Interviewer: What surface does the binder cover?

Designer: An arginine-rich face of helices, strands and loops on a phage head morphogenesis domain-containing protein from Parvibium lacunae. The binder, a 65-residue minibinder, meets it mainly with its second and third helices. All structures and outcomes here are computed, with no binding measured.

Interviewer: The target sequence is MINGISQSKAICQPKSMGIGLLDSQSKSIPTFNLFETEPWLLDVAKKAINNFHIPWHCDDALIAETKKEAIRCLAAGVRSKSFLNELVPKVFKTKRDATHGIAKITSCGHEAINLYRLAEIGEKRFVWRYCELLCDFPEHSKLDGKEFSLNKGHKGEFPSSRYGCRCRGSIRMPT

The starting binder is FFDILESILSAVRGNKELYQRMRLFIHQNLFDVMGFLDPDDKEEAKVFKYYVDRVIKELRKVLKR

Co-folded model of the target and the binder:
């Protein structure tokens, strides 16, 4: 019982943090539980993942199946498990590496939803949050804490828009 | 640590806009990051703690403004 279930809640979406942001006075802000009430958010993530360039040296069929698995994991808030056998040892040496490989794909989907949400509530800018321990691009450390336009990003680049980037576009907090 | 996040959110519940911004901030910077981490791997547990601590620190700055 403790194995997997407790860790899924700790890794994925704790119920206490899945509370909706809706009220009668503002545009809807999607929450963790909104795929049932705002199903178009999954379509936003799906389109982003399906157009995402994955630089693996494997056939296109495996890439397509991996994108389907990433979309499933994102929608359900879970890690991939048995599907990792399709990637190890063919693409990755270990299941840990394969898990992180898929996480770089779901990161694209999450950020697409995130930027869509920001635009939906009328935000014009986002704060770049560098994910130091996870992002493959150390040059993104120089962007951390800086504001960028939702339309332009940083010279046309957005957080998680390249395979291996794990950076987030964050809502600005009042100071 | 989720208790800490809930305590912070409770403290701002009377400020609807700030409450909503903090909830979105937590989602963007914690839950979007967390879904791939293996909780049984010691190094990934450290990564998890790092992001939780970073989120809490940032939210506490907002509370002290």
């Amino acid at each position: 019982m403790i194995n997997g279930i407790s860790q899924s809640k700790a890794i994925c979406q704790p119920k206490s943090m899945g509370i909706g942001l809706l009220d009668s006075q503002s545009k809807s802000i999607p929450t963790f539980n909104l795929f049932e009430t705002e199903p178009w958010l999954l379509d936003v993530a799906k389109k982003a993942i399906n157009n995402f360039h994955i630089p693996w040296h494997c056939d296109d069929a495996l890439i397509a199946e991996t994108k389907k698995e990433a979309i499933r994991c994102l929608a359900a808030g879970v890690r991939s498990k048995s599907f990792l056998n399709e990637l190890v040892p063919k693409v990755f040496k270990t299941k840990r590496d394969a898990t992180h490989g898929i996480a770089k794909i779901t990161s694209c989907g999450h950020e697409a939803i995130n930027l869509y949400r920001l635009a939906e509530i009328g935000e014009k800018r986002f704060v770049w949050r560098y994910c130091e321990l996870l992002c493959d691009f150390p040059e993104h450390s120089k962007l951390d804490g800086k504001e960028f336009s939702l339309n332009k990003g940083h010279k046309g680049e957005f957080p998680s828009s390249r395979y291996g980037c794990r950076c987030r576009g964050s809502i600005r907090m009042p100071t | 640590f989720f208790d800490i996040l809930e305590s912070i959110l409770s403290a701002v519940r009377g400020n609807k806009e700030l409450y909503q911004r903090m909830r979105l901030f937590i989602h963007q910077n914690l839950f979007d990051v967390m879904g791939f981490l293996d909780p049984d791997d010691k190094e990934e547990a450290k990564v998890f703690k790092y992001y939780v601590d970073r989120v809490i620190k940032e939210l506490r700055k907002v509370l002290k403004r």

What do L9E, F31R, L59S and R65W do together?

Designer: The variant underperforms in silico. Binder position 31, in helix 2, loses its packing on target M17, and the terminal residue loses target T175. Positions 9 and 59 had little or no contact. No single swap can be blamed.

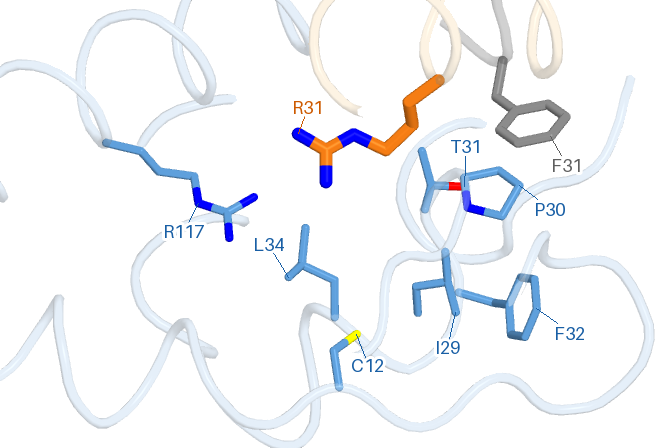
F31R near target P30, F32 and L34, with the old side chain gray, the new one orange and target residues blue. The close-ups each come from a single predicted structure, whose polar contacts are dashed; the discussion ignores those that don't recur across predictions.

Interviewer: And N29V with V33L, in helix 2?

Designer: The modelled interface improves, making this the working design. Position 29 gives up a hydrogen bond to target S170, and both new side chains only graze the target. The gain may come from a shifted pose, in which binder F25 packs on target R129 and binder D32 forms a salt bridge with target R166.

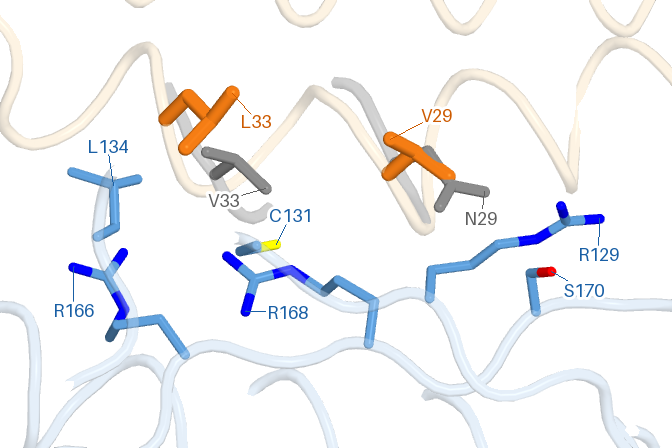
N29V and V33L beside target R129, L134, R168 and S170.

Interviewer: What about F25L, F31L, E58I and V62K?

Designer: They are far inferior by the score, with no reliable placement of the binder. The swaps remove the aromatic rings at 25 and 31, a salt bridge to target R129 at 58, and a nonpolar partner for target M173 at 62. Any of these could matter.

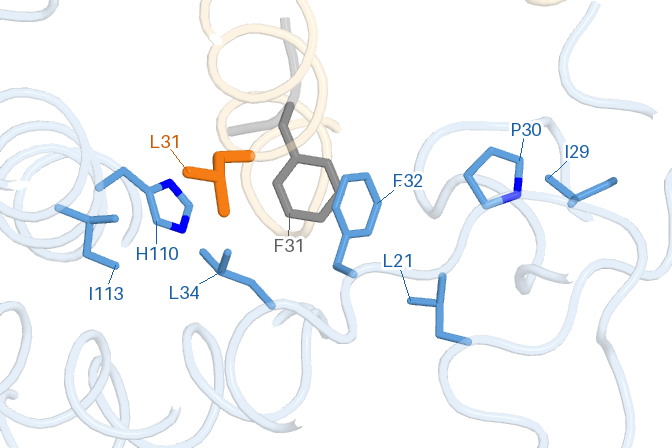
F31L near target F32 and H110.

Interviewer: F2I, R21K, Q28K and D38S?

Designer: The calculation strongly disfavors them, again leaving the pose uncertain. In the working design, binder R21 pairs with target E123, and binder Q28 hydrogen-bonds to the backbone of target I171. Lysine may reproduce neither geometry, though the other swaps cloud that inference.

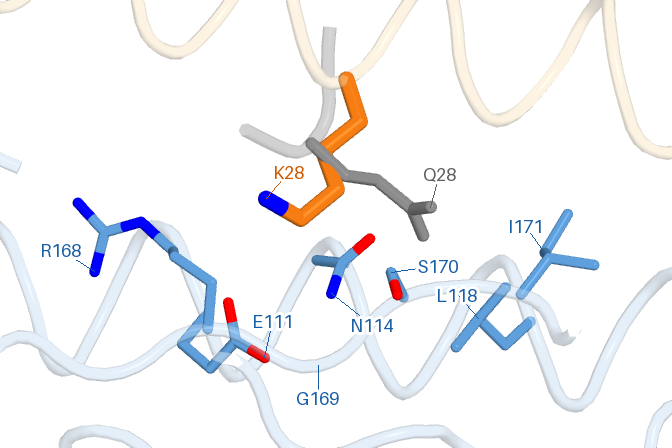
Q28K among target N114, S170 and I171.

Interviewer: What does G35L do alone?

Designer: The score hardly moves, so G35 stays. Leucine adds packing on target L74 and G77, but binder D32 loses contacts with target H110, R166 and R168, perhaps cancelling the benefit.

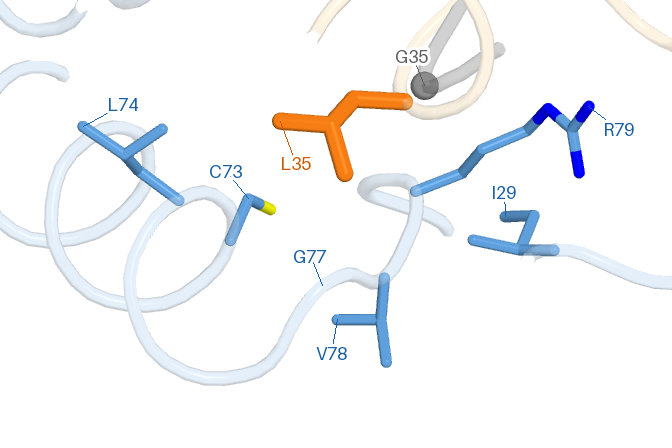
G35L beside target L74, G77 and R79.

Interviewer: And D41Q, in the loop after helix 2?

Designer: It underperforms in silico. Aspartate forms a salt bridge with target R96, whereas neutral glutamine finds no lasting partner and the pose shifts. The charge probably helps anchor this loop.

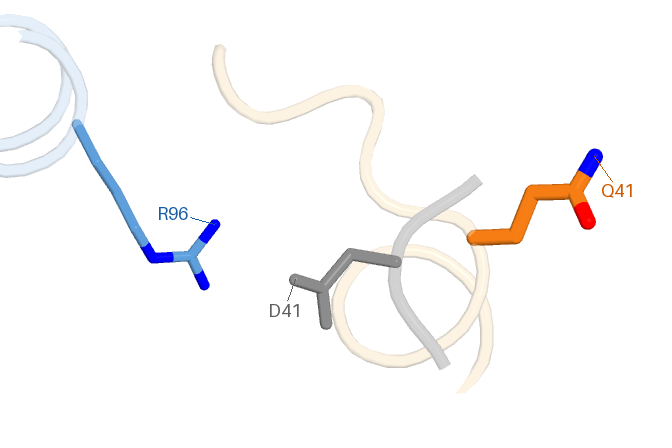
D41Q with target R96.

Interviewer: Q20L, in helix 2?

Designer: The modelled interface deteriorates. Neither side chain holds a steady contact with the target, so the contacts offer no clear explanation.

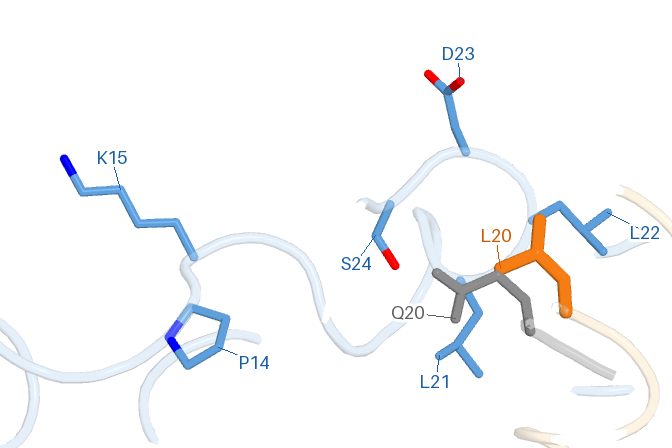
Q20L near target P14, K15 and L22.

Interviewer: How about H27E, V29N, Y51E and R65Q?

Designer: This variant is superior by the score and becomes the working design. Binder E27 trades histidine's packing on target F32 for a salt bridge with target R117. The restored N29 hydrogen-bonds to target R129, and Q65 to the backbone of target T175. In helix 3, E51 keeps only the tyrosine's contact with target C131. Polar pairing plausibly suits this basic surface, but the credit is shared.

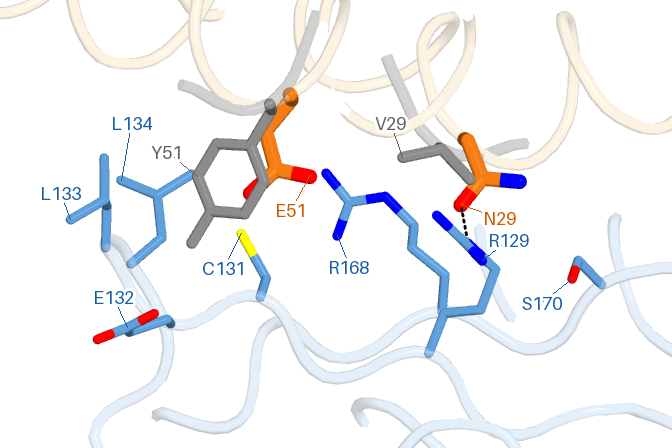
Y51E and V29N around target R129, C131 and R168.

Interviewer: Q28R with F31Y?

Designer: The pair underperforms badly in silico. Position 28 loses hydrogen bonds to target N114 and I171 and brings a positive charge close to target R117, which is likely repulsive. Binder Y31 keeps target F32 but exchanges its other partners as the pose shifts.

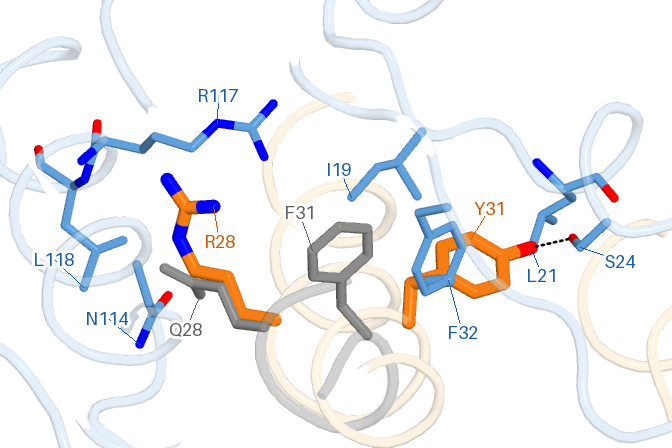
Q28R and F31Y near target F32, N114 and R117.

Interviewer: What happens with L24W, F25S, L33Q and R54Y?

Designer: The modelled interface deteriorates sharply. Tryptophan reaches more of the target, including L118 and I121, but serine cannot fill the space the binder's F25 ring occupied against target R129, S170, I171 and M173. Position 54 loses its salt bridge to target D144, while 33 remains marginal. Those losses may outweigh the added packing.

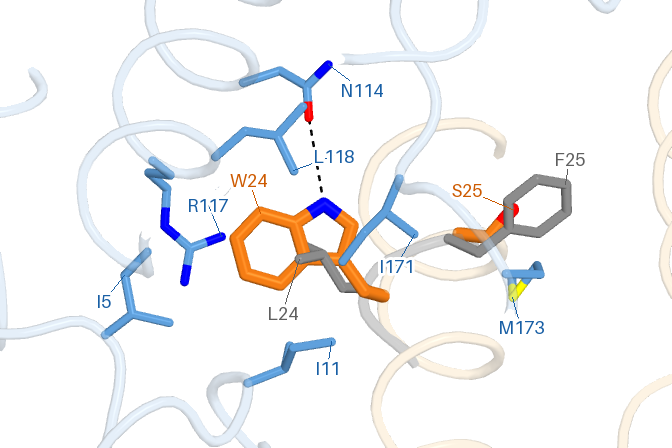
L24W and F25S beside target R117, I171 and M173.

Interviewer: And F31G by itself?

Designer: The calculation is about indifferent, and F31 stays. Packing on target F32, F35 and H110 nearly vanishes at no clear cost, suggesting that this ring contributes little.

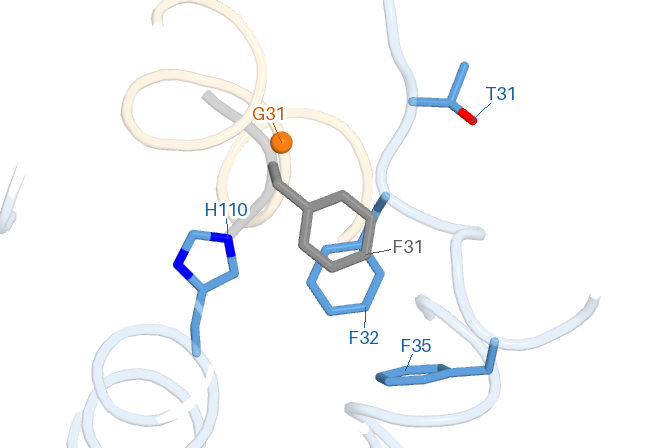
F31G near target F32, F35 and H110.

Interviewer: What about E27Q?

Designer: It is disfavored by the calculation. Glutamine still hydrogen-bonds to target R117, but the salt bridge is gone and the pose shifts. Since the two side chains are similar in size, the negative charge is probably what counts.

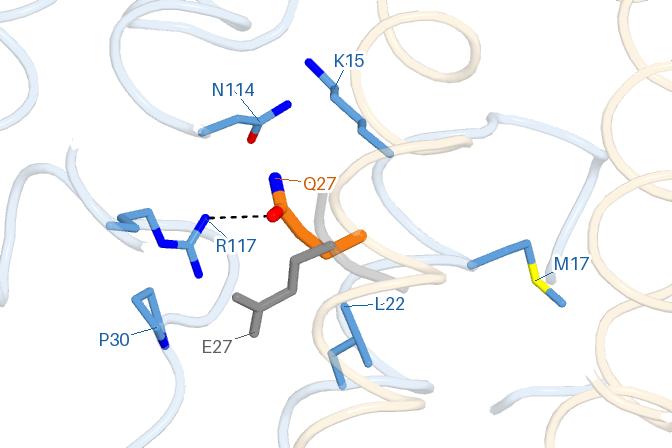
E27Q with target P30 and R117.

Interviewer: F2E with L18I?

Designer: They come out level in silico and are not kept. Position 2, in helix 1, lets go of target L22 and I29, while isoleucine at 18 packs on target P174 as leucine did. The F2 contacts seem dispensable.

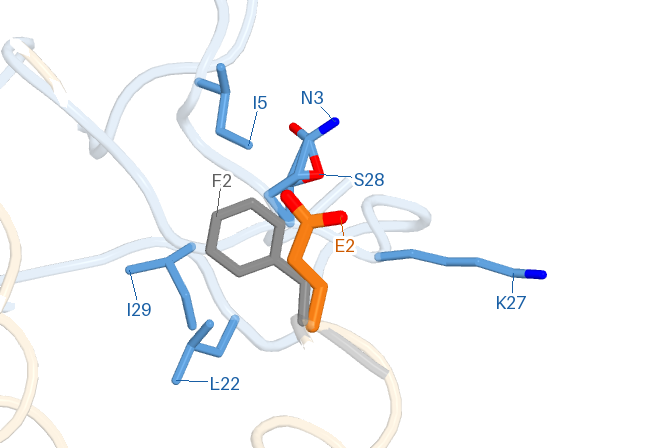
F2E near target L22 and I29.

Interviewer: And F31M?

Designer: The modelled interface is essentially unchanged, so the working design stands. Methionine keeps target F32 and H110 and trades F35 for L34. As with glycine, the position looks tolerant.

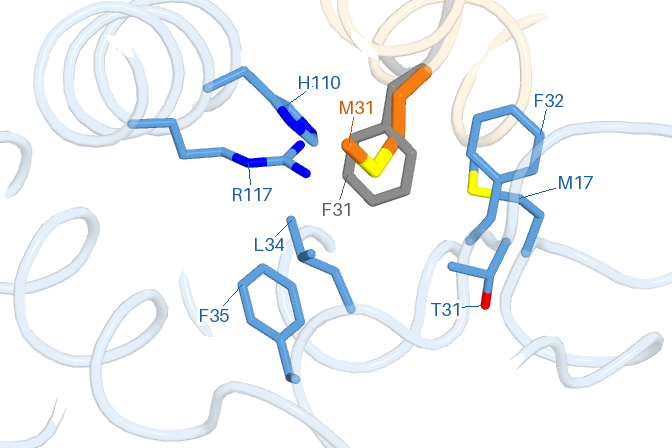
F31M among target F32, L34 and H110.

Interviewer: How do F31L, L33W, E44D and E51W fare?

Designer: They are inferior by the score. The tryptophans pack on target R168, R129 and C131, while binder L31 retains only target F32. The shorter acid at 44, in helix 3, keeps target R96 and H100 but loses R79. The added bulk may drive the accompanying pose shift, though no swap is isolated.

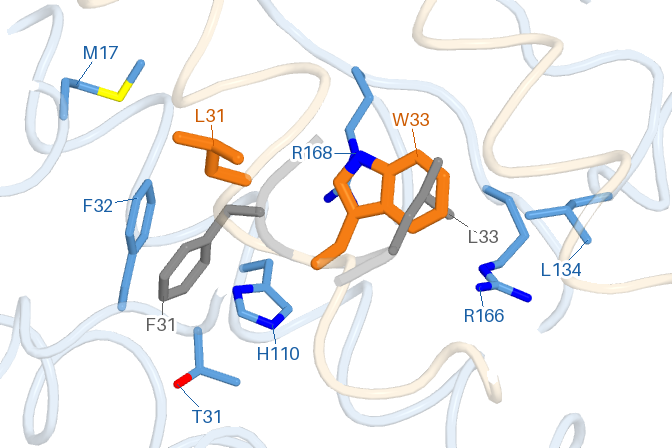
F31L and L33W near target F32, H110 and R168.

Interviewer: What about F36T, at the end of helix 2?

Designer: It outperforms the working design in silico and replaces it. Phenylalanine packed on target T99, H100 and A103. Threonine keeps A103 and hydrogen-bonds to target R166, while binder D32 gains a hydrogen bond to target S107. A small hydroxyl-bearing side chain seems to suit this partly polar site.

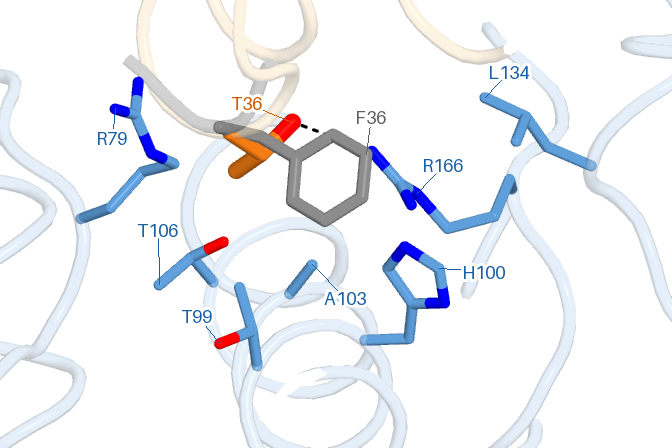
F36T beside target H100, A103 and R166.

Interviewer: E27Y with Q28D?

Designer: The calculation disfavors the pair. Tyrosine loses the salt bridge to target R117 and only brushes its neighbours, while aspartate preserves most of glutamine's contacts. Given E27Q, the lost charge at 27 is a likely contributor.

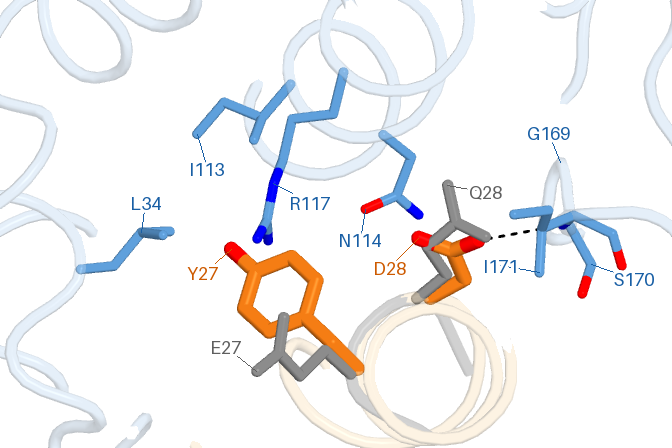
Q28D and E27Y near target N114, R117 and I171.

Interviewer: And G35L, now with T36 beside it?

Designer: It ties by the score and is not kept. Leucine packs on target L74, G77 and V78, but binder D38 loses its salt bridge to target R79, possibly offsetting the gain.

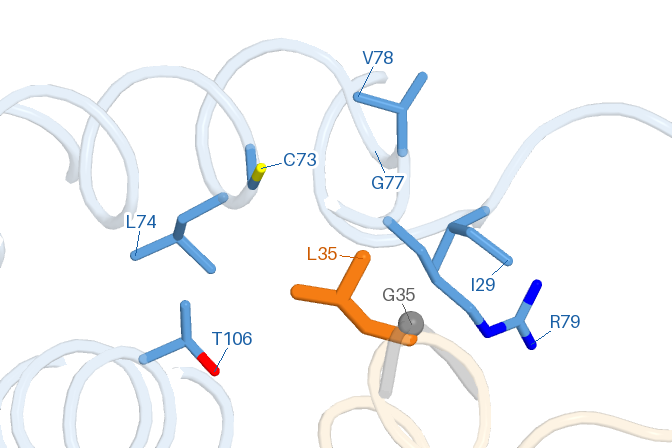
G35L against target L74, G77, V78 and R79.

Interviewer: Which design is best overall?

Designer: The F36T variant, which also carries H27E, V33L, Y51E and R65Q relative to the start. It is far superior to the start by the score, with a confidently predicted interface.

Its sequence is FFDILESILSAVRGNKELYQRMRLFIEQNLFDLMGTLDPDDKEEAKVFKYEVDRVIKELRKVLKQ

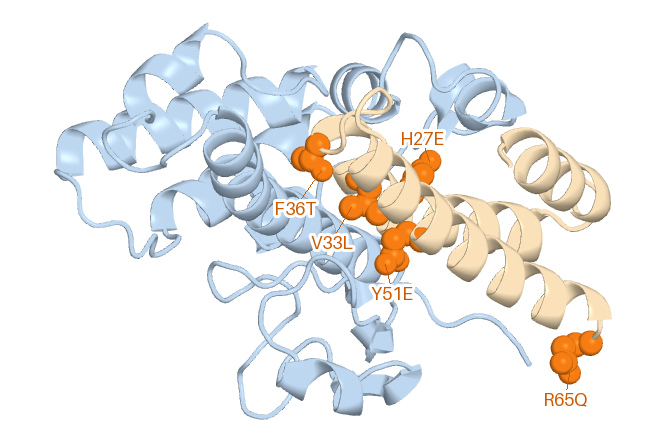
The final complex, with the target pale blue, the binder pale orange and side chains that differ from the start as orange spheres.

Interviewer: So what does this target want from a binder?

Designer: The predictions favor acids facing its arginines, most clearly binder E27 at target R117 and binder D41 at target R96. They also favor threonine over phenylalanine at 36, near target R166. Binder D32, D38 and E44 add salt bridges, though none is changed alone.

Binder L24 and aromatic F25 cover target I171, with F25 also reaching M173. Binder Q28 supplies hydrogen bonds, and R21 and R54 meet target E123 and D144. These look worth keeping, on the weaker evidence of combined swaps.

Avoid neutralizing 27 or 41, and be wary of a positive charge at 28 or a smaller side chain at 25. Position 31 tolerates glycine or methionine, and extra packing from leucine at 35 brings no predicted gain.